The target is a DUF7660 domain-containing protein from Flavobacterium.

Target sequence: MDDDSNELHDALQNIKSRSDFEAFMNALVKDYTENKETWDNDTLKSFLEALHGFNYNSENDRPSWKAFGEMLYAARLYE

Starting nanobody, numbered sequentially along the chain: EVQLVESGGGVVQPGGSLRLSCVASRITKNLKLMAWYRQTPGNQRDWLATITLSGRTNYADSVKGRFTVSRDNAKNTVYLQMNSLRPEDTALYYCRDFVTDYWGQGTLVTVSS

The predicted pose of the binder on its target:
């Protein structure tokens, strides 16, 4: 099943500022609402575990609105 | 530290096809989320496609229907099949391990008569 993540990817790719991050967060909530079946981590516990795992394995030590978006995007799918 | 090496780029006529490969080595962590990007001079890298460990894919609108990403986990390799190539697809193509943020060196694709 393809998800319609083009909107989500576009929002992620365009993050430069806090307001861009807010647009990404809106797209992320919409994606969960409309495409939940595409999320491997669709419970609070699994999503929090994925955020932790992504962060533990990341080698990016530079916080930014884009990096926060990428972490949230990946947490949907991180195993 | 993971090492990614892209290959398969070259010169092709419009309407042609190419298959790019991204081989991962020095793997110390799972390659759970891999992506393809491309870059033209003077521009940032544009996302093209993402593939998960289990093979779930998604694509940028500009390439949907023409490009297909796949992976062979036994070979630690991700592929990008590019069909119906156009001159605007001319770019340096990169693969990325999204989690570790390691990138390959890129492989050049030129679409011209």
């Amino acid at each position: 099943m393809d998800d319609d993540s083009n909107e989500l990817h576009d929002a992620l790719q365009n993050i430069k500022s806090r307001s861009d991050f807010e647009a990404f967060m809106n797209a992320l909530v919409k994606d969960y609402t409309e495409n939940k079946e595409t999320w491997d981590n669709d419970t609070l516990k699994s999503f929090l575990e994925a955020l932790h795992g992504f962060n533990y394995n990341s080698e990016n030590d530079r916080p930014s609105w884009k990096a926060f978006g990428e972490m949230l995007y990946a947490a949907r799918l991180y195993e | 530290e993971v090492q990614l090496v892209e290959s398969g780029g070259g010169v092709v006529q419009p309407g042609g096809s190419l298959r790019l490969s991204c081989v991962a080595s020095r793997i110390t962590k799972n390659l759970k989320l891999m992506a393809w990007y491309r870059q033209t001079p003077g521009n940032q890298r544009d996302w093209l496609a993402t593939i998960t460990l289990s093979g779930r894919t998604n694509y940028a609108d500009s390439v949907k229907g023409r490009f297909t990403v796949s992976r062979d986990n036994a070979k630690n390799t991700v592929y990008l099949q590019m069909n119906s190539l156009r001159p605007e697809d001319t770019a340096l193509y990169y693969c990325r391990d999204f989690v570790t943020d390691y990138w390959g060196q890129g492989t050049l694709v030129t679409v011209s008569s």

All structures and binding effects described here are computed predictions, not measurements.

## Positions 52 and 56

The starting nanobody is our first reference, and this variant makes T52→I and R56→A in its CDR2. T52 packs against target L77, while R56 salt-bridges target D40 and hydrogen-bonds to the target backbone at T38.

The sequence containing both is predicted to bind more loosely. No reliable pose emerges; losing the polar link to D40 or crowding L77 could be responsible.

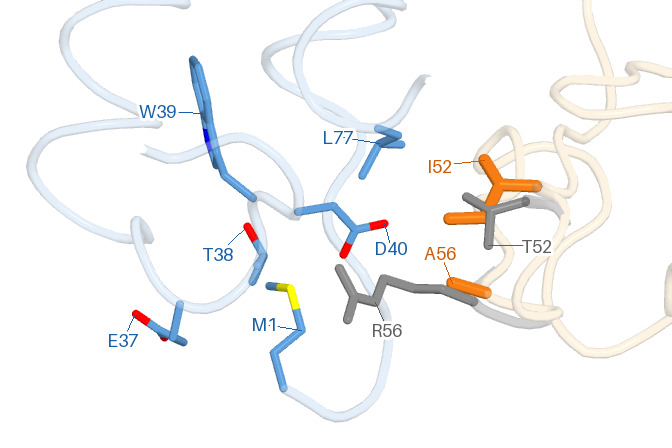
R56→A and T52→I near target T38, D40 and L77, with old side chains gray, new ones orange and target residues blue. In every panel, a dashed line is a polar contact in that particular model; the text counts only contacts that most of the models share.

## Positions 56 and 102

R56→K shortens the binder's partner for target D40, and Y102→F removes a CDR3 hydroxyl that hydrogen-bonds to target E59.

This variant is expected to bind about as well as the reference. Lysine keeps the salt bridge and phenylalanine still lies against E59, so the lost hydrogen bonds seem dispensable here.

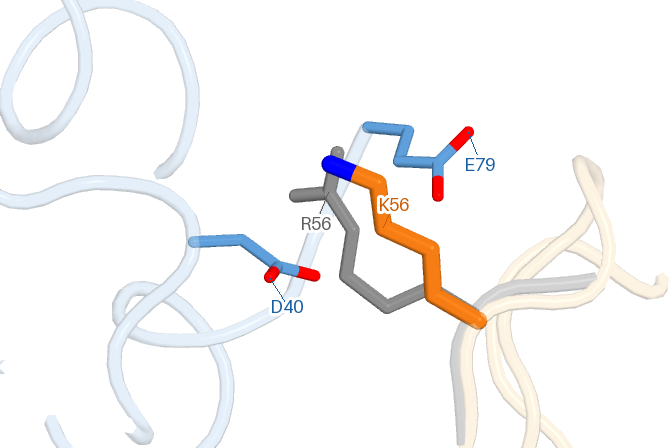
R56→K beside target D40 and E79, with the old binder superposed on the new pose.

## Positions 32 and 58

K32→G removes a CDR1 side chain that rests on target Y78 and E79 and hydrogen-bonds to the E79 backbone. N58→D alters a CDR2 residue that only grazes target S5 and Y73.

Predicted binding is flat against the reference. Glycine makes no lasting contact and aspartate stays peripheral, suggesting that K32 contributes little.

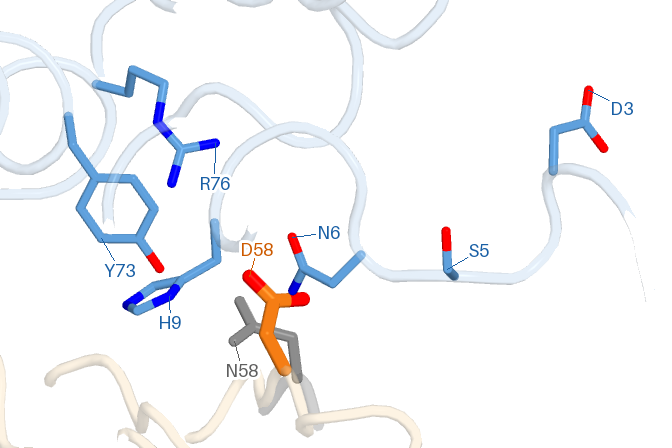
N58→D near target S5, N6, Y73 and R76.

## Positions 28 and 32

T28→I changes a CDR1 residue with no persistent target contact, and K32→A trims the lysine lying on target Y78 and E79.

The sequence containing them is predicted to bind with unchanged tightness. Binder I28 stays out of contact, and A32 still reaches Y78. Again the lysine looks optional.

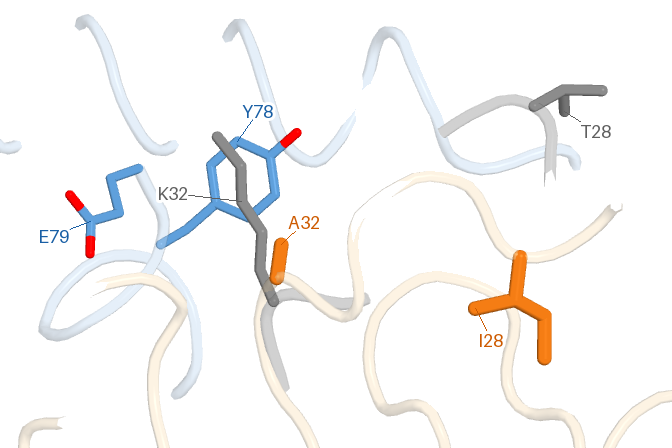
K32→A and T28→I, with target Y78 and E79.

## Positions 32 and 100

K32→Y puts a ring where the lysine meets target Y78 and E79. T100→N replaces a CDR3 residue that brushes target N57 and E59.

The variant is expected to bind about as well as the reference. Binder Y32 packs against target N57 and Y78, and N100 hydrogen-bonds to the target's E59 backbone. Extra contacts evidently need not bring a predicted gain.

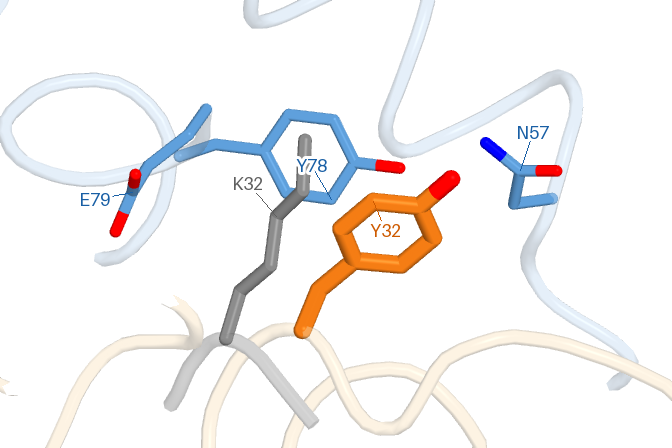
K32→Y beside target N57, Y78 and E79.

## Positions 56 and 100

R56→T replaces the arginine engaging target T38 and D40, and T100→Y enlarges the residue skimming target N57 and E59.

Computed binding goes down, with no dependable pose. Threonine may fail to reach D40, or tyrosine may be too bulky; the pair cannot tell us which.

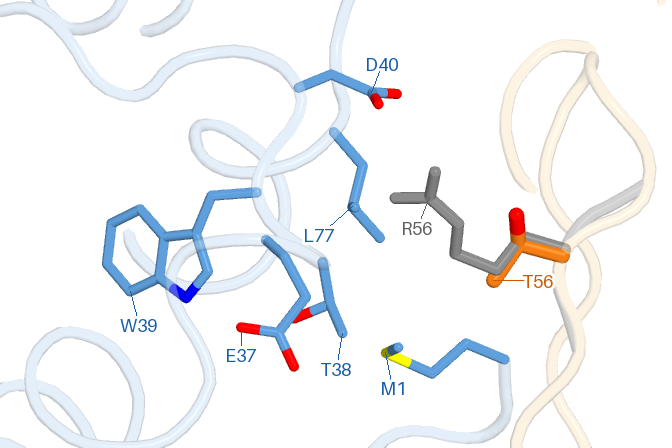
R56→T near target T38, D40 and L77, with the variant superposed on the reference pose.

## Positions 99 and 102

V99→N makes polar a CDR3 residue nestled against target F54, N57 and Y78. Y102→R replaces the tyrosine bonded to target E59.

This sequence is predicted to bind about as tightly as the reference. Asparagine, close to valine in size, keeps the packing and adds hydrogen bonds to Y78 and the E59 backbone. Binder R102 makes no stable contact despite its complementary charge.

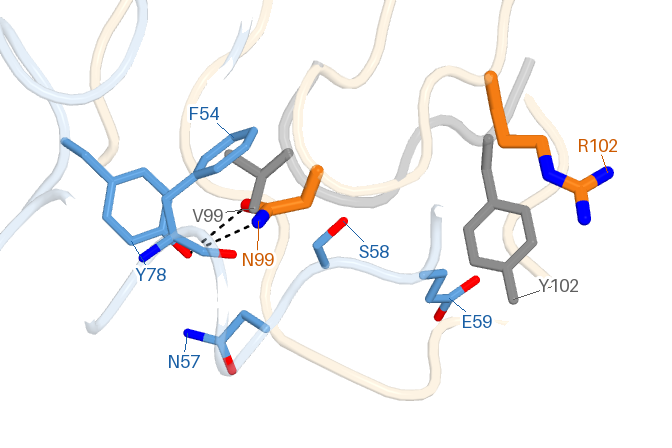
V99→N and Y102→R, with target F54, N57, E59 and Y78.

## Positions 99 and 100

V99→A shrinks the side chain against target F54, N57 and Y78, while T100→P replaces the threonine grazing target N57 and E59.

The variant is predicted to bind more avidly and becomes the reference. Alanine keeps valine's partners and proline packs on E59. Binder L33 now reaches target L77 and Y78, and binder K29 salt-bridges E59. A smaller side chain and a stiffer loop may seat CDR3 better, though the two effects cannot be separated.

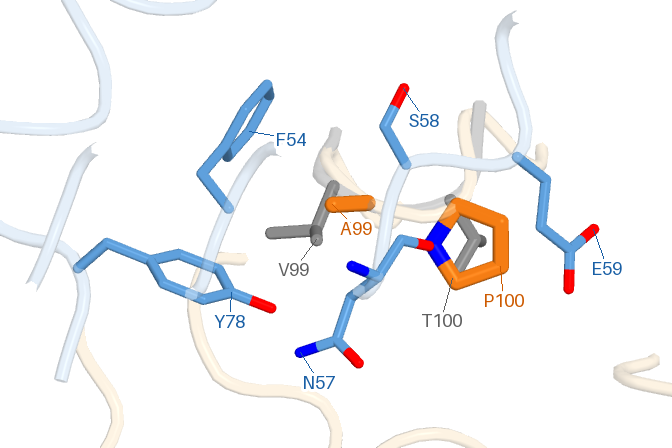
V99→A and T100→P against target F54, N57, E59 and Y78.

## Positions 29 and 56

K29→Y replaces the CDR1 lysine paired with target E59. R56→S shortens the arginine that bridges to target D40 and bonds to the target backbone at E37 and T38.

Predicted binding falls below the reference. Binder Y29 loses touch with the target, whereas S56 still hydrogen-bonds to D40. Both salt bridges go, and either loss could matter.

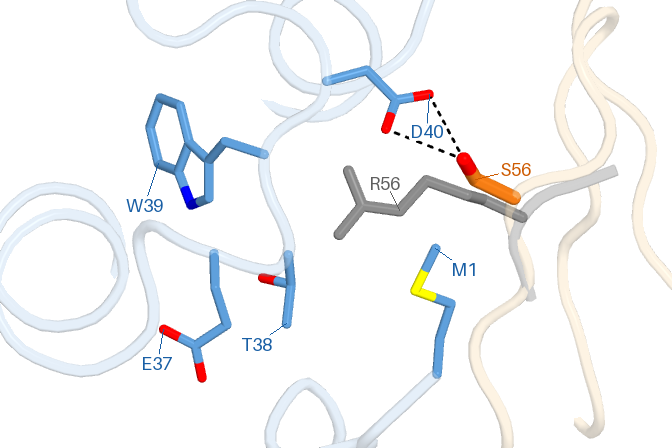
R56→S near target E37, T38 and D40.

## Positions 56 and 100

R56→K changes the partner of target E37, T38 and D40, and P100→Q replaces the proline on target E59.

The sequence containing both is expected to bind more loosely. Lysine retains the D40 bridge and glutamine bonds to the target's N57 backbone, but binder K29 loses its bridge to E59. Since R56→K was tolerated earlier, I suspect the missing proline.

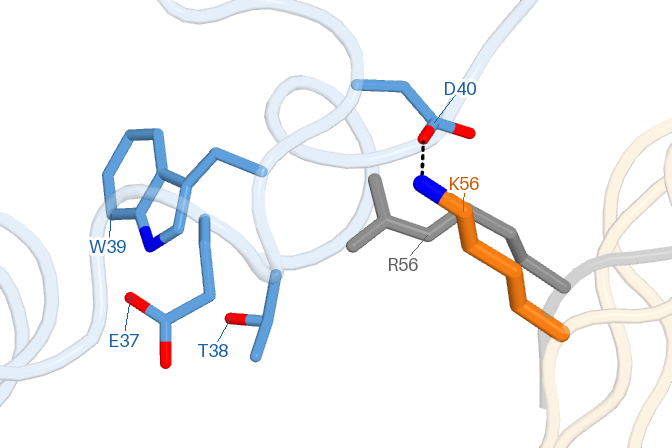
R56→K beside target E37, T38 and D40.

## Positions 52 and 58

T52→A trims the threonine on target L77, and N58→D adds a charge where asparagine just brushes target S5.

This variant is predicted to bind more avidly, and we carry it forward as the reference. Alanine still meets L77, binder D58 hydrogen-bonds to target N6 and Y73, and binder S54 bonds to target D40. N58→D accompanied no gain earlier, so the smaller residue at 52 may help CDR2 settle, although the background also differs.

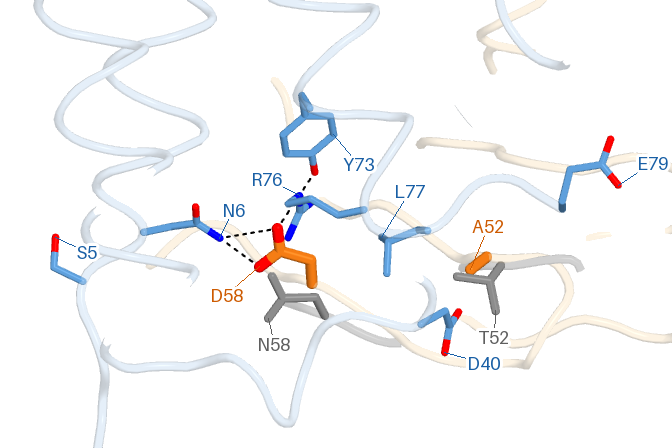
N58→D and T52→A among target N6, Y73, R76 and L77.

## Positions 99 and 100

A99→R puts a long, charged side chain where alanine meets target F54, N57, S58 and Y78. P100→N replaces the proline on target E59.

Computed binding drops sharply. Both new residues keep most of those contacts, but binder L33 loses target Y78. Arginine may be too large for this spot, and the loop probably loses rigidity too.

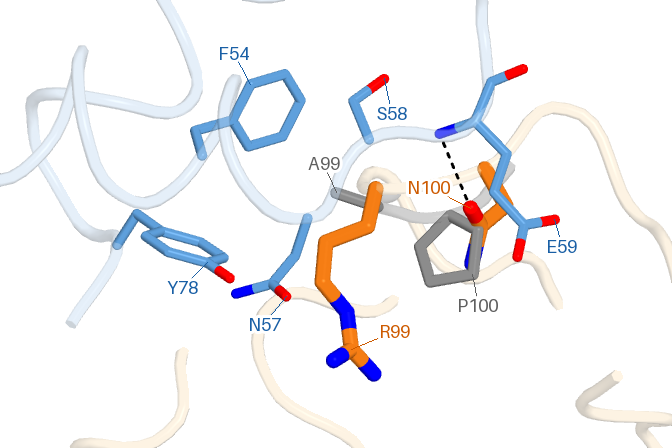
A99→R and P100→N, with target F54, N57, S58, E59 and Y78.

## Positions 28 and 56

T28→D changes a residue with no regular target contact. R56→S removes an arginine that now touches target E37, T38, D40 and L77.

The sequence containing them is predicted to bind more tightly and becomes the reference. Binder S56 hydrogen-bonds to D40, while D28 remains out of contact. The contacts do not explain the gain, but arginine is evidently optional here, which casts suspicion on K29→Y in the earlier S56 variant.

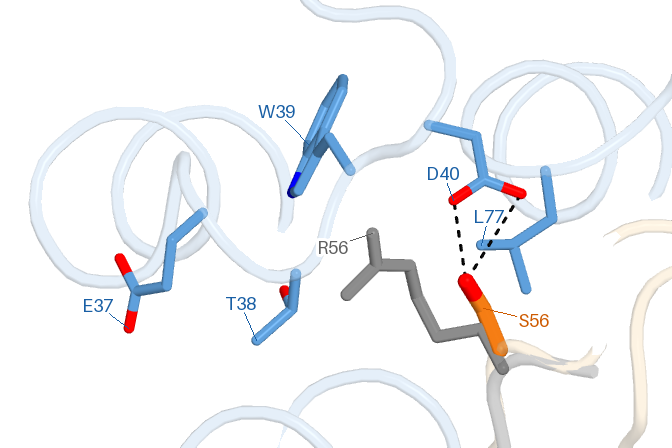
R56→S near target T38, D40 and L77.

## Positions 50 and 99

T50→S removes a methyl from the CDR2 residue hydrogen-bonded to target Y73. A99→L enlarges the alanine against target F54, N57, S58 and Y78.

The variant is expected to bind far less avidly than the reference and has no credible pose. Serine keeps a hydroxyl, so crowding by leucine seems the likelier cause.

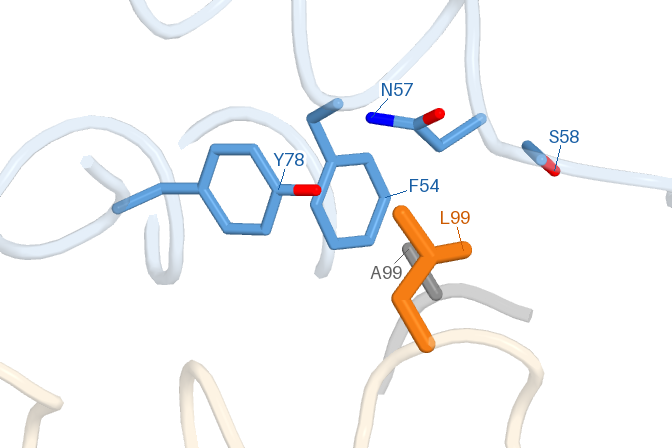
A99→L beside target F54, N57, S58 and Y78.

## Positions 53 and 54

In CDR2, L53→K replaces a leucine resting on target E79, and S54→D replaces a serine hydrogen-bonded to target D40.

Predicted binding is down against the reference. Lysine packs on E79 without forming a salt bridge, and aspartate sits close to D40. Trading a hydrogen bond for like-charge repulsion plausibly explains the loss.

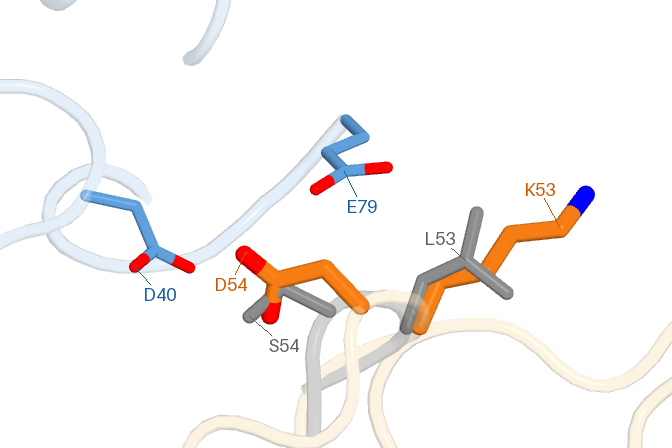
S54→D and L53→K beside target D40 and E79.

## Positions 33 and 102

L33→E puts a charge on the CDR1 residue packed against target A74, L77 and Y78. Y102→L changes a residue now only skimming target E59.

This sequence is predicted to bind much more loosely, and no convincing pose is found. Binder position 102 tolerated earlier changes, so the likely problem is a carboxylate pressed into a hydrophobic patch.

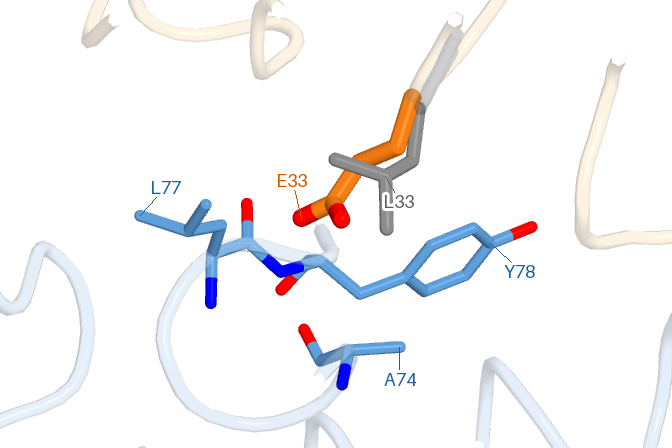
L33→E against target A74, L77 and Y78, with the variant superposed on the reference pose.

## Positions 52 and 99

A52→S adds a hydroxyl to a residue lightly touching target D40 and L77. A99→P replaces the alanine against target F54, N57, S58 and Y78.

The variant is expected to bind far less avidly than the reference. Serine hydrogen-bonds to D40 and proline keeps alanine's partners, but binder F98 loses target Y73. Consecutive prolines may distort CDR3, though the contacts alone do not settle it.

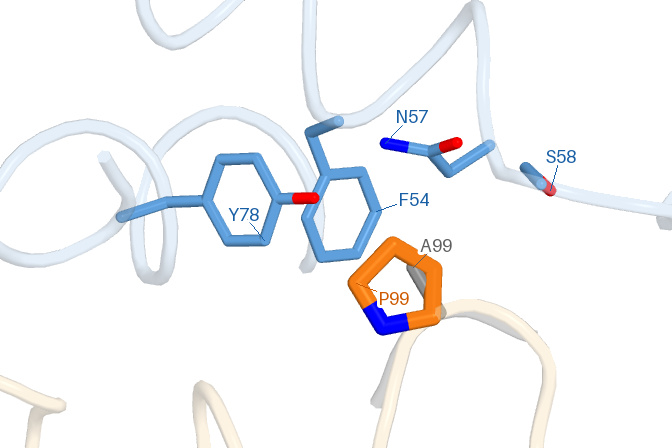
A99→P against target F54, N57, S58 and Y78.

## What this target wants

The best design carries T28→D, T52→A, R56→S, N58→D, V99→A and T100→P. It is predicted to bind far better than the start, with moderate confidence in the modelled interface.

Final sequence: EVQLVESGGGVVQPGGSLRLSCVASRIDKNLKLMAWYRQTPGNQRDWLATIALSGSTDYADSVKGRFTVSRDNAKNTVYLQMNSLRPEDTALYYCRDFAPDYWGQGTLVTVSS

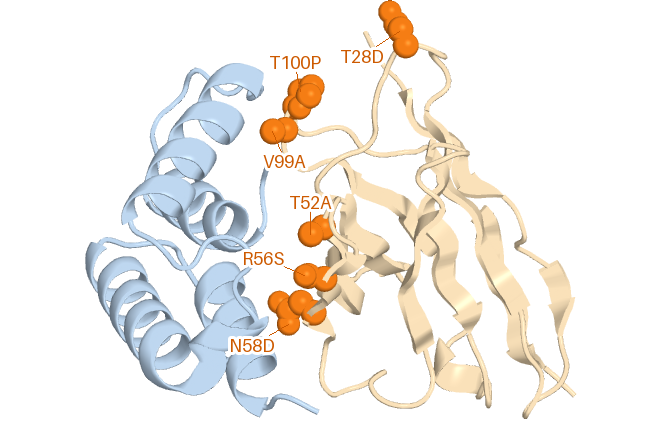
The final complex, with the target pale blue, the binder pale orange and side chains that differ from the start as orange spheres.

The predictions favor a compact hydrophobic core: binder L33 on target A74, L77 and Y78, the aromatic F98 (never varied) on target F54 and Y73, and a small A99 followed by P100 along target N57 to E59.

Around that core they favor matched polar partners. Binder S54 and S56 offer hydroxyls to target D40, with a small A52 nearby. Binder T50 and D58 hydrogen-bond to target Y73, D58 also pairs with target R76, and the unvaried R96 pairs with target E70. Binder positions 32 and 102 appear permissive.

The models argue against charge at binder position 33, an acid facing target D40, a large residue or proline at binder position 99, and giving up P100. Because every substitution came paired with another, these individual preferences remain inferences.